A nanobody against a DUF3601 domain-containing protein

The surface this nanobody covers is made of a short helix, several strands and the neighbouring loops of a DUF3601 domain-containing protein from Bacillota. It mixes aromatic and aliphatic side chains with polar and charged ones. Every structure and every statement about binding here comes from computation, and nothing has been measured in the laboratory.

Target sequence: MTGPKKIGFWSDLKAENIGKQRGFLYNGHKYRVIKDFIDYDGTTHNKGEVWTFLAYSFNYYDNGLQWFITFDGDEEWSIPLFLDDMEQQDIDSHPEVYIEVYN

Starting nanobody: QVQLVETGGGLVQPGGSLRLSCTASGFTFSKYNMTWYRQAPGKQRELVAVINYDGSKANYTDSVRGRFTISRDNTKNMVYLQMNSLKPEDTAVYYCNVQGGRSWGQGTQVTVSS

In silico complex, binder last:
């Protein structure tokens, strides 16, 4: 996981591969981790972690995926995933196993 | 296949300047945001700067803000990093990539030493 950066550091940049919605992840919605997972940087996201989803980037050419999130609305973080890794592909393909909507 | 070739590194005294260059191929360069990273010995690779697809907006990590400038030339498929007021803590191998990219070049070594 990379950061912190100021809010909008990645999520306010426009490009063809950046989106505000991916699967059940929507801009401004909160999510809770329900199953531990390890991201591309080697950071463990433990059960009970809560954040707001801001945006994603996906690079089709090398299967690089990033989730841009905020814990507090003031700072932005990137959760990197690599879809050539089987576990990290599973996180993107079946996000409901790892995260849930948080109200 | 994505290919990145970084050049322009070298040895420089504190307070000096360097301009790094990156040639990118294997993707539609003008449609993607570009990023510079650096990695010091024994440390994780860290983000330095990002520039959007048309060059109109850039963001920087706090430690380089005001000293480094990222730019791009979409006619040459190149991204640049102008590094001014260099400090010993800027010593690292510098890498360019497409934002979120997982294919890496060899990087270019920057060493800031008196």
């Amino acid at each position: 996981m990379t950061g912190p950066k100021k809010i909008g550091f990645w999520s306010d940049l426009k490009a063809e591969n950046i989106g505000k919605q991916r699967g059940f992840l929507y801009n401004g919605h909160k999510y809770r981790v329900i199953k531990d997972f390890i991201d591309y940087d080697g950071t463990t996201h433990n059960k009970g972690e809560v954040w707001t989803f801001l945006a994603y980037s996906f690079n089709y050419y090398d299967n690089g995926l990033q989730w841009f999130i905020t814990f507090d609305g003031d700072e932005e973080w990137s959760i990197p995933l690599f879809l050539d890794d089987m576990e990290q592909q599973d996180i993107d393909s079946h996000p409901e196993v790892y995260i849930e909507v948080y109200n | 296949q994505v290919q990145l070739v970084e050049t322009g590194g070298g040895l420089v005294q504190p307070g000096g300047s360097l301009r790094l260059s990156c040639t990118a191929s294997g993707f539609t360069f003008s449609k993607y945001n570009m990023t510079w990273y650096r990695q010091a010995p024994g440390k994780q690779r860290e983000l330095v700067a990002v520039i959007n697809y048309d060059g109109s907006k850039a963001n920087y990590t706090d430690s380089v803000r005001g000293r480094f400038t990222i730019s791009r030339d979409n006619t040459k498929n190149m991204v640049y990093l102008q590094m001014n007021s260099l400090k010993p803590e800027d010593t690292a191998v510098y890498y360019c990539n497409v934002q979120g990219g997982r294919s890496w070049g060899q990087g270019t070594q920057v060493t800031v030493s008196s």

Residues are numbered sequentially along each chain, without an antibody numbering scheme. At the start, the binder's CDR1 lies against target E16, N17 and Y61. CDR2 and the nearby framework cover target F9, W10, L13 and K14, while CDR3 meets the region from target N59 to Q66 and reaches Y40, L81 and F82. Each step makes one mutation in the binder and is compared with the best design so far.

The first step, Q99F in CDR3, comes out behind in the prediction. The glutamine only grazes the target, whereas phenylalanine rests against target W10, Q66, F68 and S78, and its backbone hydrogen bonds to target N59. However, binder R102 loses its hydrogen bond to the backbone of target L65, and binder R65 comes near the like charge of target K6. Fitting the ring may shift the binder at a cost that outweighs the new contacts.

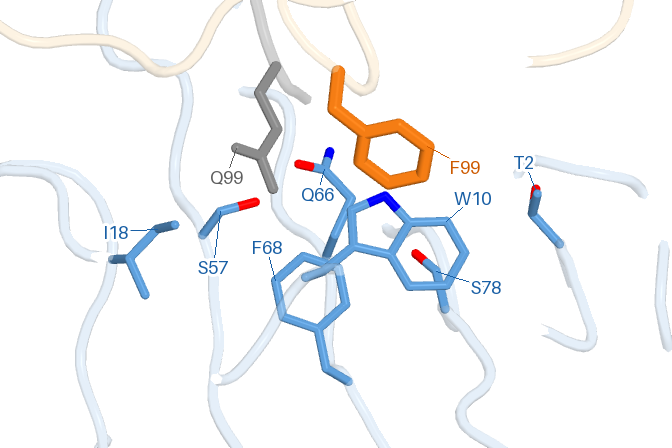
Q99F beside target W10, Q66, F68 and S78, with the old side chain gray, the new one orange and target residues blue. Dashes in these pictures mark polar contacts in a single prediction; the description keeps to bonds found in a majority of the models.

N59L, in CDR2, lowers the predicted affinity. The binder's asparagine lies against target F9 and hydrogen bonds to its backbone. Leucine touches both F9 and L13 but cannot make that bond, which suggests that the polar link is worth more than the extra hydrophobic contact.

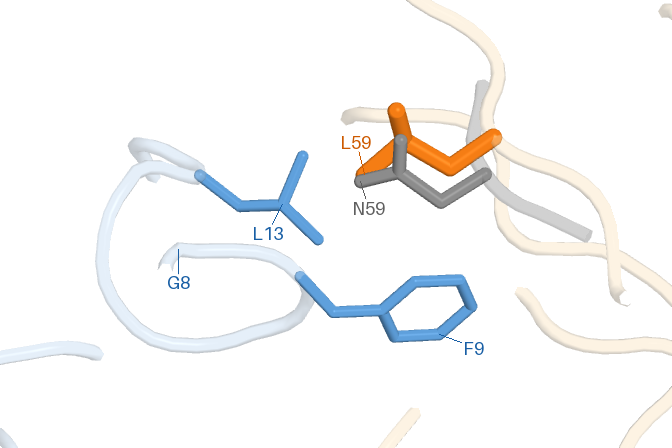
N59L with target G8, F9 and L13.

G101K, in CDR3, is expected to reduce affinity sharply. The glycine sits at the fringe of target N59 and D62, and with lysine the complex can no longer be modelled reliably. A nearby aspartate might seem to invite a positive charge, but the loop may need glycine's small size or backbone freedom.

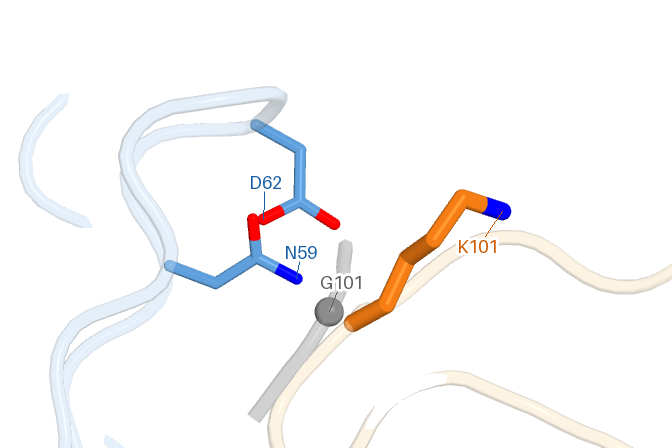
G101K with target N59 and D62.

With G26T in CDR1, predicted affinity is much lower. This glycine only brushes target Y61, and the threonine variant has no dependable placement on the target. So light a contact does not explain the loss; possibly a branched residue disturbs the shape of the loop.

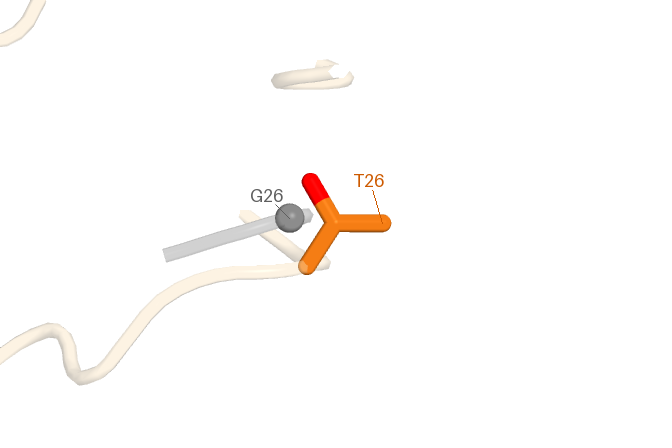
G26T, with no target residue close enough to be drawn.

Y32N, also in CDR1, comes out far behind in the prediction. The tyrosine rests against target N17 and Y61, and with asparagine the binding geometry becomes uncertain. A short amide probably cannot replace the broad surface that the ring offers those residues.

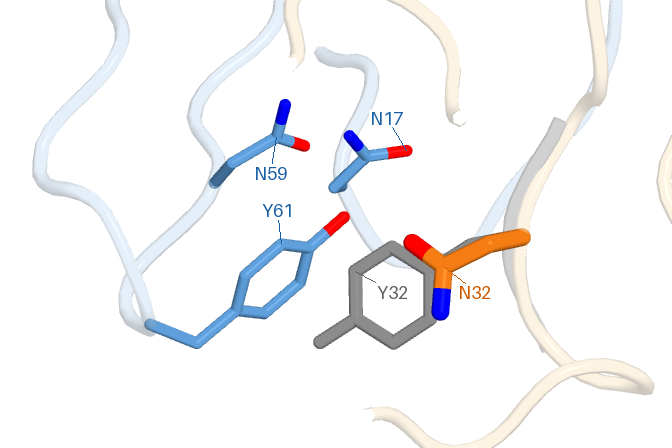
Y32N with target N17, N59 and Y61.

For G100N in CDR3, predicted affinity falls steeply. The glycine's backbone hydrogen bonds to target Q66, so the loop runs close to the target here. The asparagine variant yields no trustworthy complex, perhaps because its side chain is too large for the space.

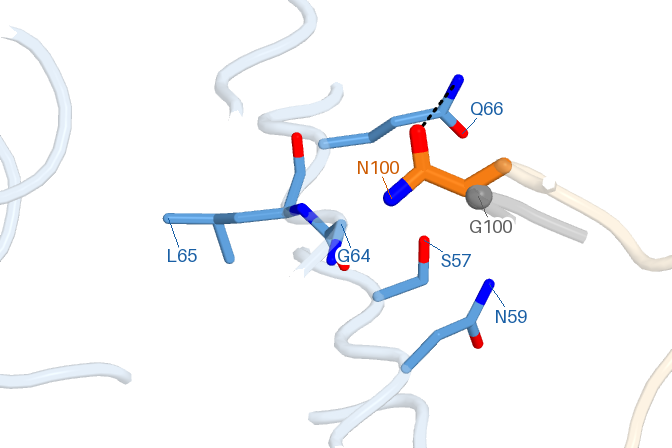
G100N with target S57, N59, G64, L65 and Q66.

V98I, in CDR3, is expected to enhance affinity. Valine lies against target N59, and isoleucine actually touches it less, but binder V2 gains contact with target Y61. The benefit may be indirect, with the extra carbon adjusting how the binder sits. V98I is carried forward in the best design so far.

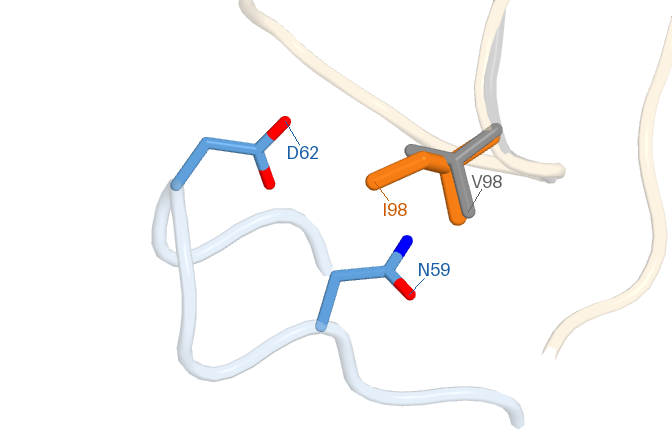
V98I with target N59 and D62.

K31R, in CDR1, gives a lower predicted affinity. Lysine contacts target E16 and forms a salt bridge with it. Arginine keeps both interactions and adds a hydrogen bond between the two backbones, so the contacts do not account for the decline.

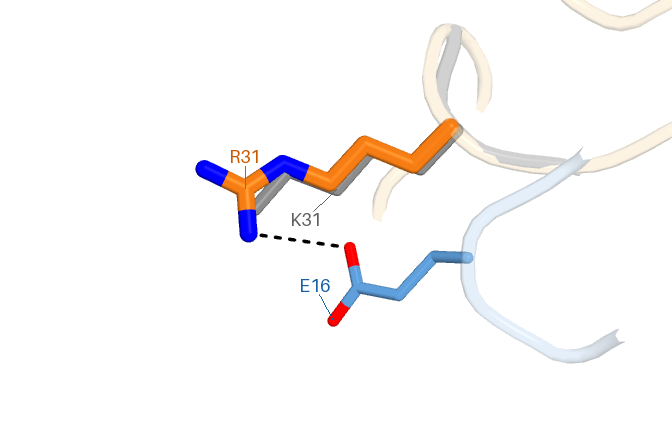
K31R with target E16.

G100S comes out ahead in the prediction. In the design carrying I98, the glycine makes only glancing contacts. Serine hydrogen bonds to the side chain and backbone of target S57, bonds to target Q66 through both its hydroxyl and its backbone, and fits against these residues and target G64. Binder Q99 now rests on target S57 and binder S103 bonds to target D62, although hydrogen bonds from binder T28 to target Y61 and from Q99 to target N59 are lost. A hydroxyl seems small enough to enter this polar site and pair with its walls. G100S joins V98I in the best design so far.

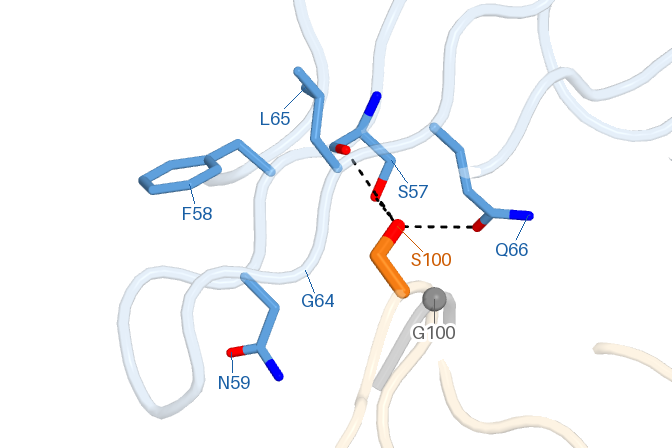
G100S with target S57, N59, G64 and Q66.

Y53F, in CDR2, leaves predicted affinity essentially unchanged. Tyrosine touches target K14 and A15, and phenylalanine keeps only the K14 contact. The hydroxyl appears to contribute little, and the tyrosine stays.

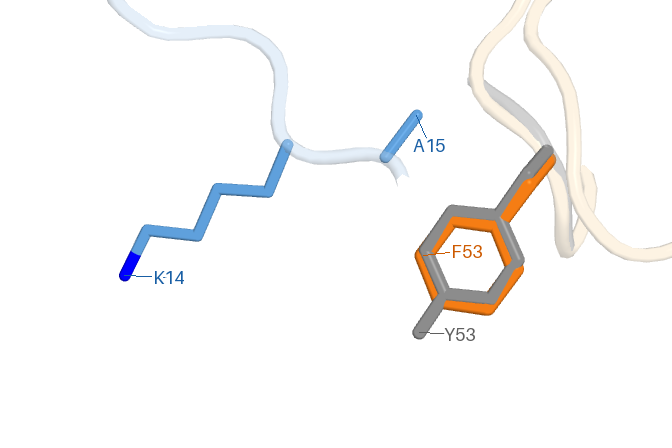
Y53F with target K14 and A15.

F27W, in CDR1, is expected to reduce affinity. Either ring lies against target Y61, so the contacts offer no clear reason. The larger indole finds no new partner and may be harder to accommodate.

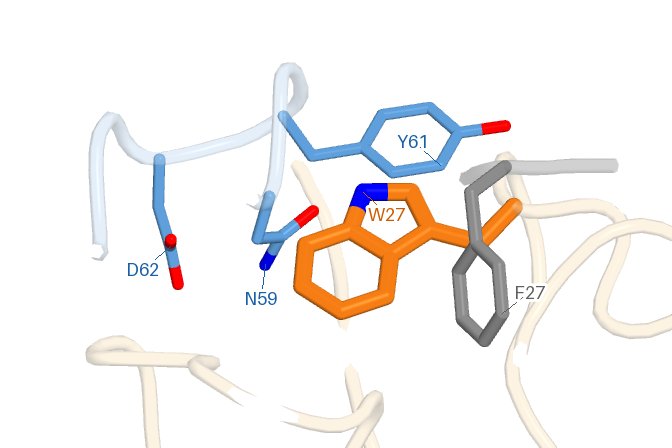
F27W with target N59, Y61 and D62.

With Q99I, the design falls far behind in the prediction. The glutamine rests on target S57, while isoleucine only skims it and neighbours such as target W10, L13 and F68. As with phenylalanine, a nonpolar replacement does not pay, and this branched one does not even make close contact.

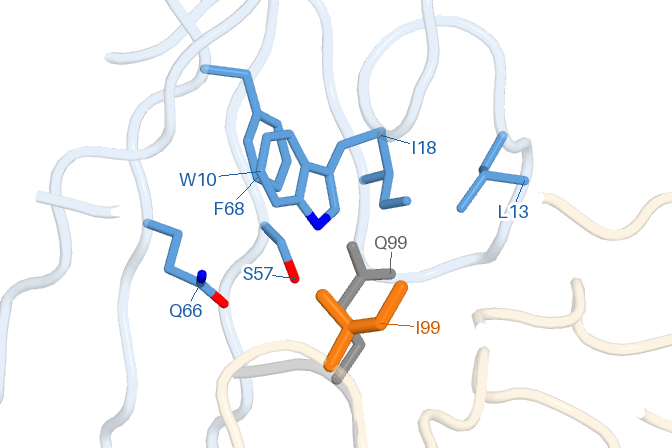
Q99I with target W10, L13, S57 and F68.

Predicted affinity is much lower after V50T in CDR2. Valine touches both target F9 and L13, and threonine retains only L13. The two side chains are nearly the same shape, so the likely cause is the polar hydroxyl that replaces a methyl group against a hydrophobic patch.

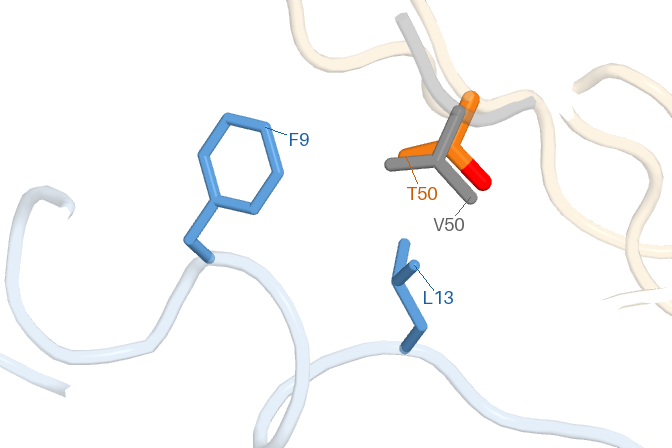
V50T with target F9 and L13.

N33D, in CDR1, comes out behind in the prediction. The asparagine lies loosely near target L13, K14, A15 and I18. Aspartate moves against L13 and binder Q99 gains a hydrogen bond to target Q66, but binder K57 loses contact with target L13 and Q99 with target S57. The new charge forms no salt bridge with K14 and may be costly beside a leucine.

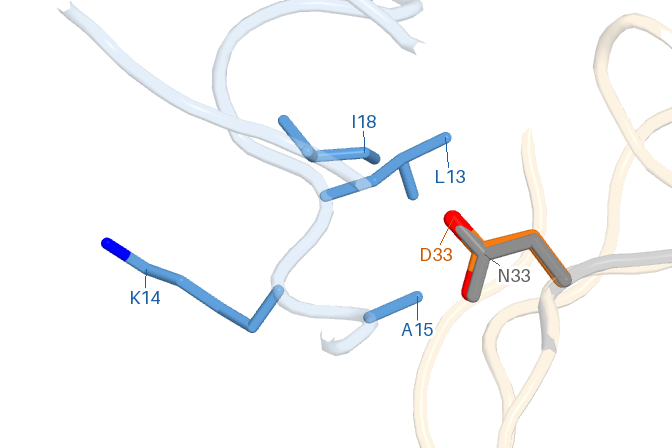
N33D with target L13, K14, A15 and I18.

N52Q, in CDR2, raises the predicted affinity. Asparagine hardly reaches target L13 and K14, whereas glutamine lies against K14 and hydrogen bonds to its backbone. One more methylene apparently brings the same amide within range of a partner. The best design so far now carries V98I+G100S+N52Q.

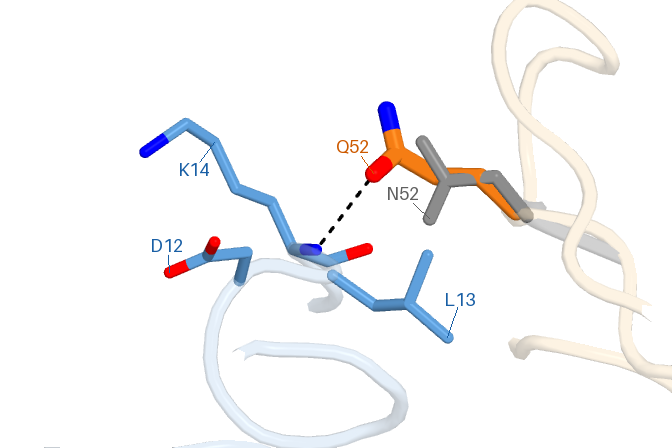
N52Q with target D12, L13 and K14.

S100H is expected to reduce affinity greatly. Histidine gives up serine's hydrogen bonds to target S57 and Q66, lying instead against target W10, Q66 and F68 with a backbone bond to target N59. Despite some gains elsewhere, binder I98, Q99 and R102 lose contact with target N59, S57 and G64, respectively. Together with the asparagine result, this suggests that the site accepts only a very small side chain.

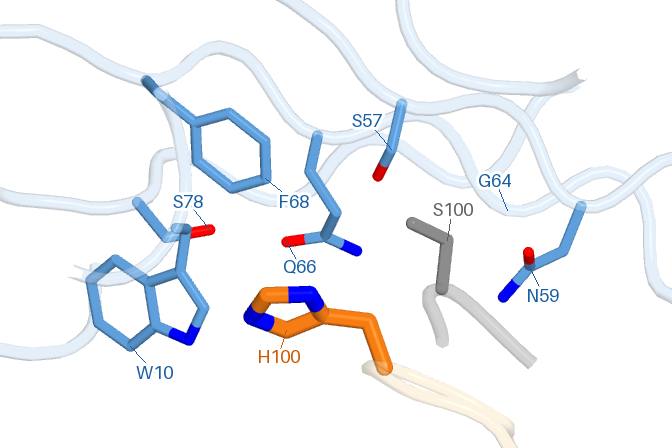
S100H with target W10, S57, Q66 and F68.

For Q99W, predicted affinity is lower. Tryptophan trades glutamine's contact with target S57 for contacts with target W10, L13, I18 and F68, and binder N33 gains a hydrogen bond to the backbone of target K14. The contacts alone do not explain the loss. Since phenylalanine and isoleucine also fall behind, a flexible polar side chain may suit this part of CDR3 better.

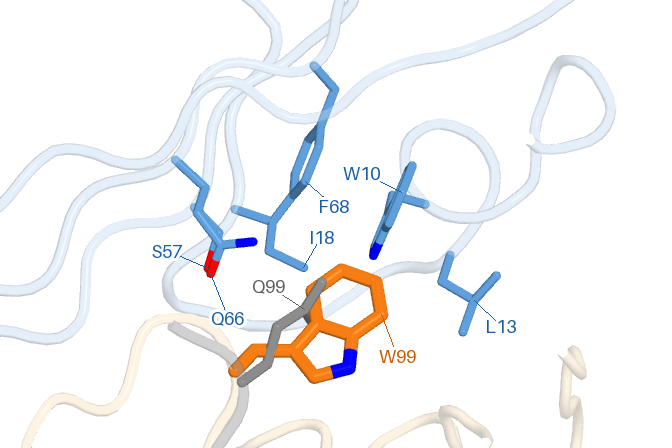
Q99W with target W10, L13, I18 and F68.

The best design overall carries N52Q+V98I+G100S. It comes out far ahead of the starting nanobody in the prediction, and its interface is modelled with confidence.

Final nanobody: QVQLVETGGGLVQPGGSLRLSCTASGFTFSKYNMTWYRQAPGKQRELVAVIQYDGSKANYTDSVRGRFTISRDNTKNMVYLQMNSLKPEDTAVYYCNIQSGRSWGQGTQVTVSS

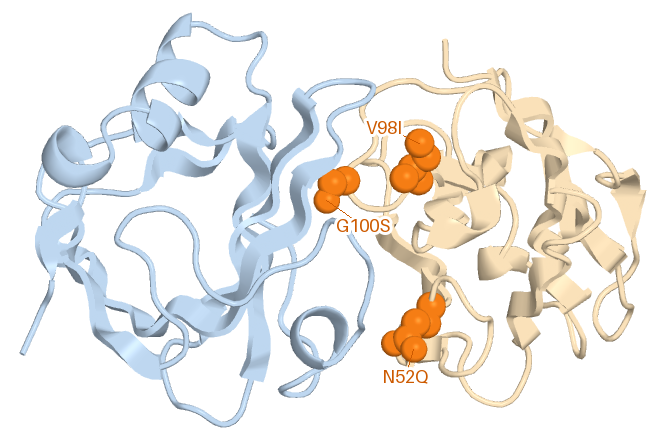
The whole final complex, with the target pale blue, the binder pale orange and the side chains that differ from the start as orange spheres.

The predictions favor a binder that covers the target's F9, W10 and L13 with nonpolar side chains, here L47 and V50, and meets target Y61 with the rings of F27 and Y32. Around these contacts they favor polar groups of just the right reach: binder N59 and Q52 for the backbone of target F9 and K14, a small serine at 100 for target S57 and Q66, and lysine at 31 for target E16. In CDR3, isoleucine is preferred to valine at 98 and glutamine to every replacement tried at 99. Binder R102 makes extensive contacts with target Y40, D62, G64, L65, L81 and F82, though it is never itself mutated.

The predictions argue against replacing the binder's glycines at 26 and 101, at least with threonine and lysine, and against residues larger than serine at 100 or large hydrophobic ones at 99. They also disfavor a hydroxyl at 50, an acid at 33, a larger ring at 27 and loss of the ring at 32. On this surface, modest additions that preserve the existing fit fare better in the predictions than bulky ones that collect new contacts.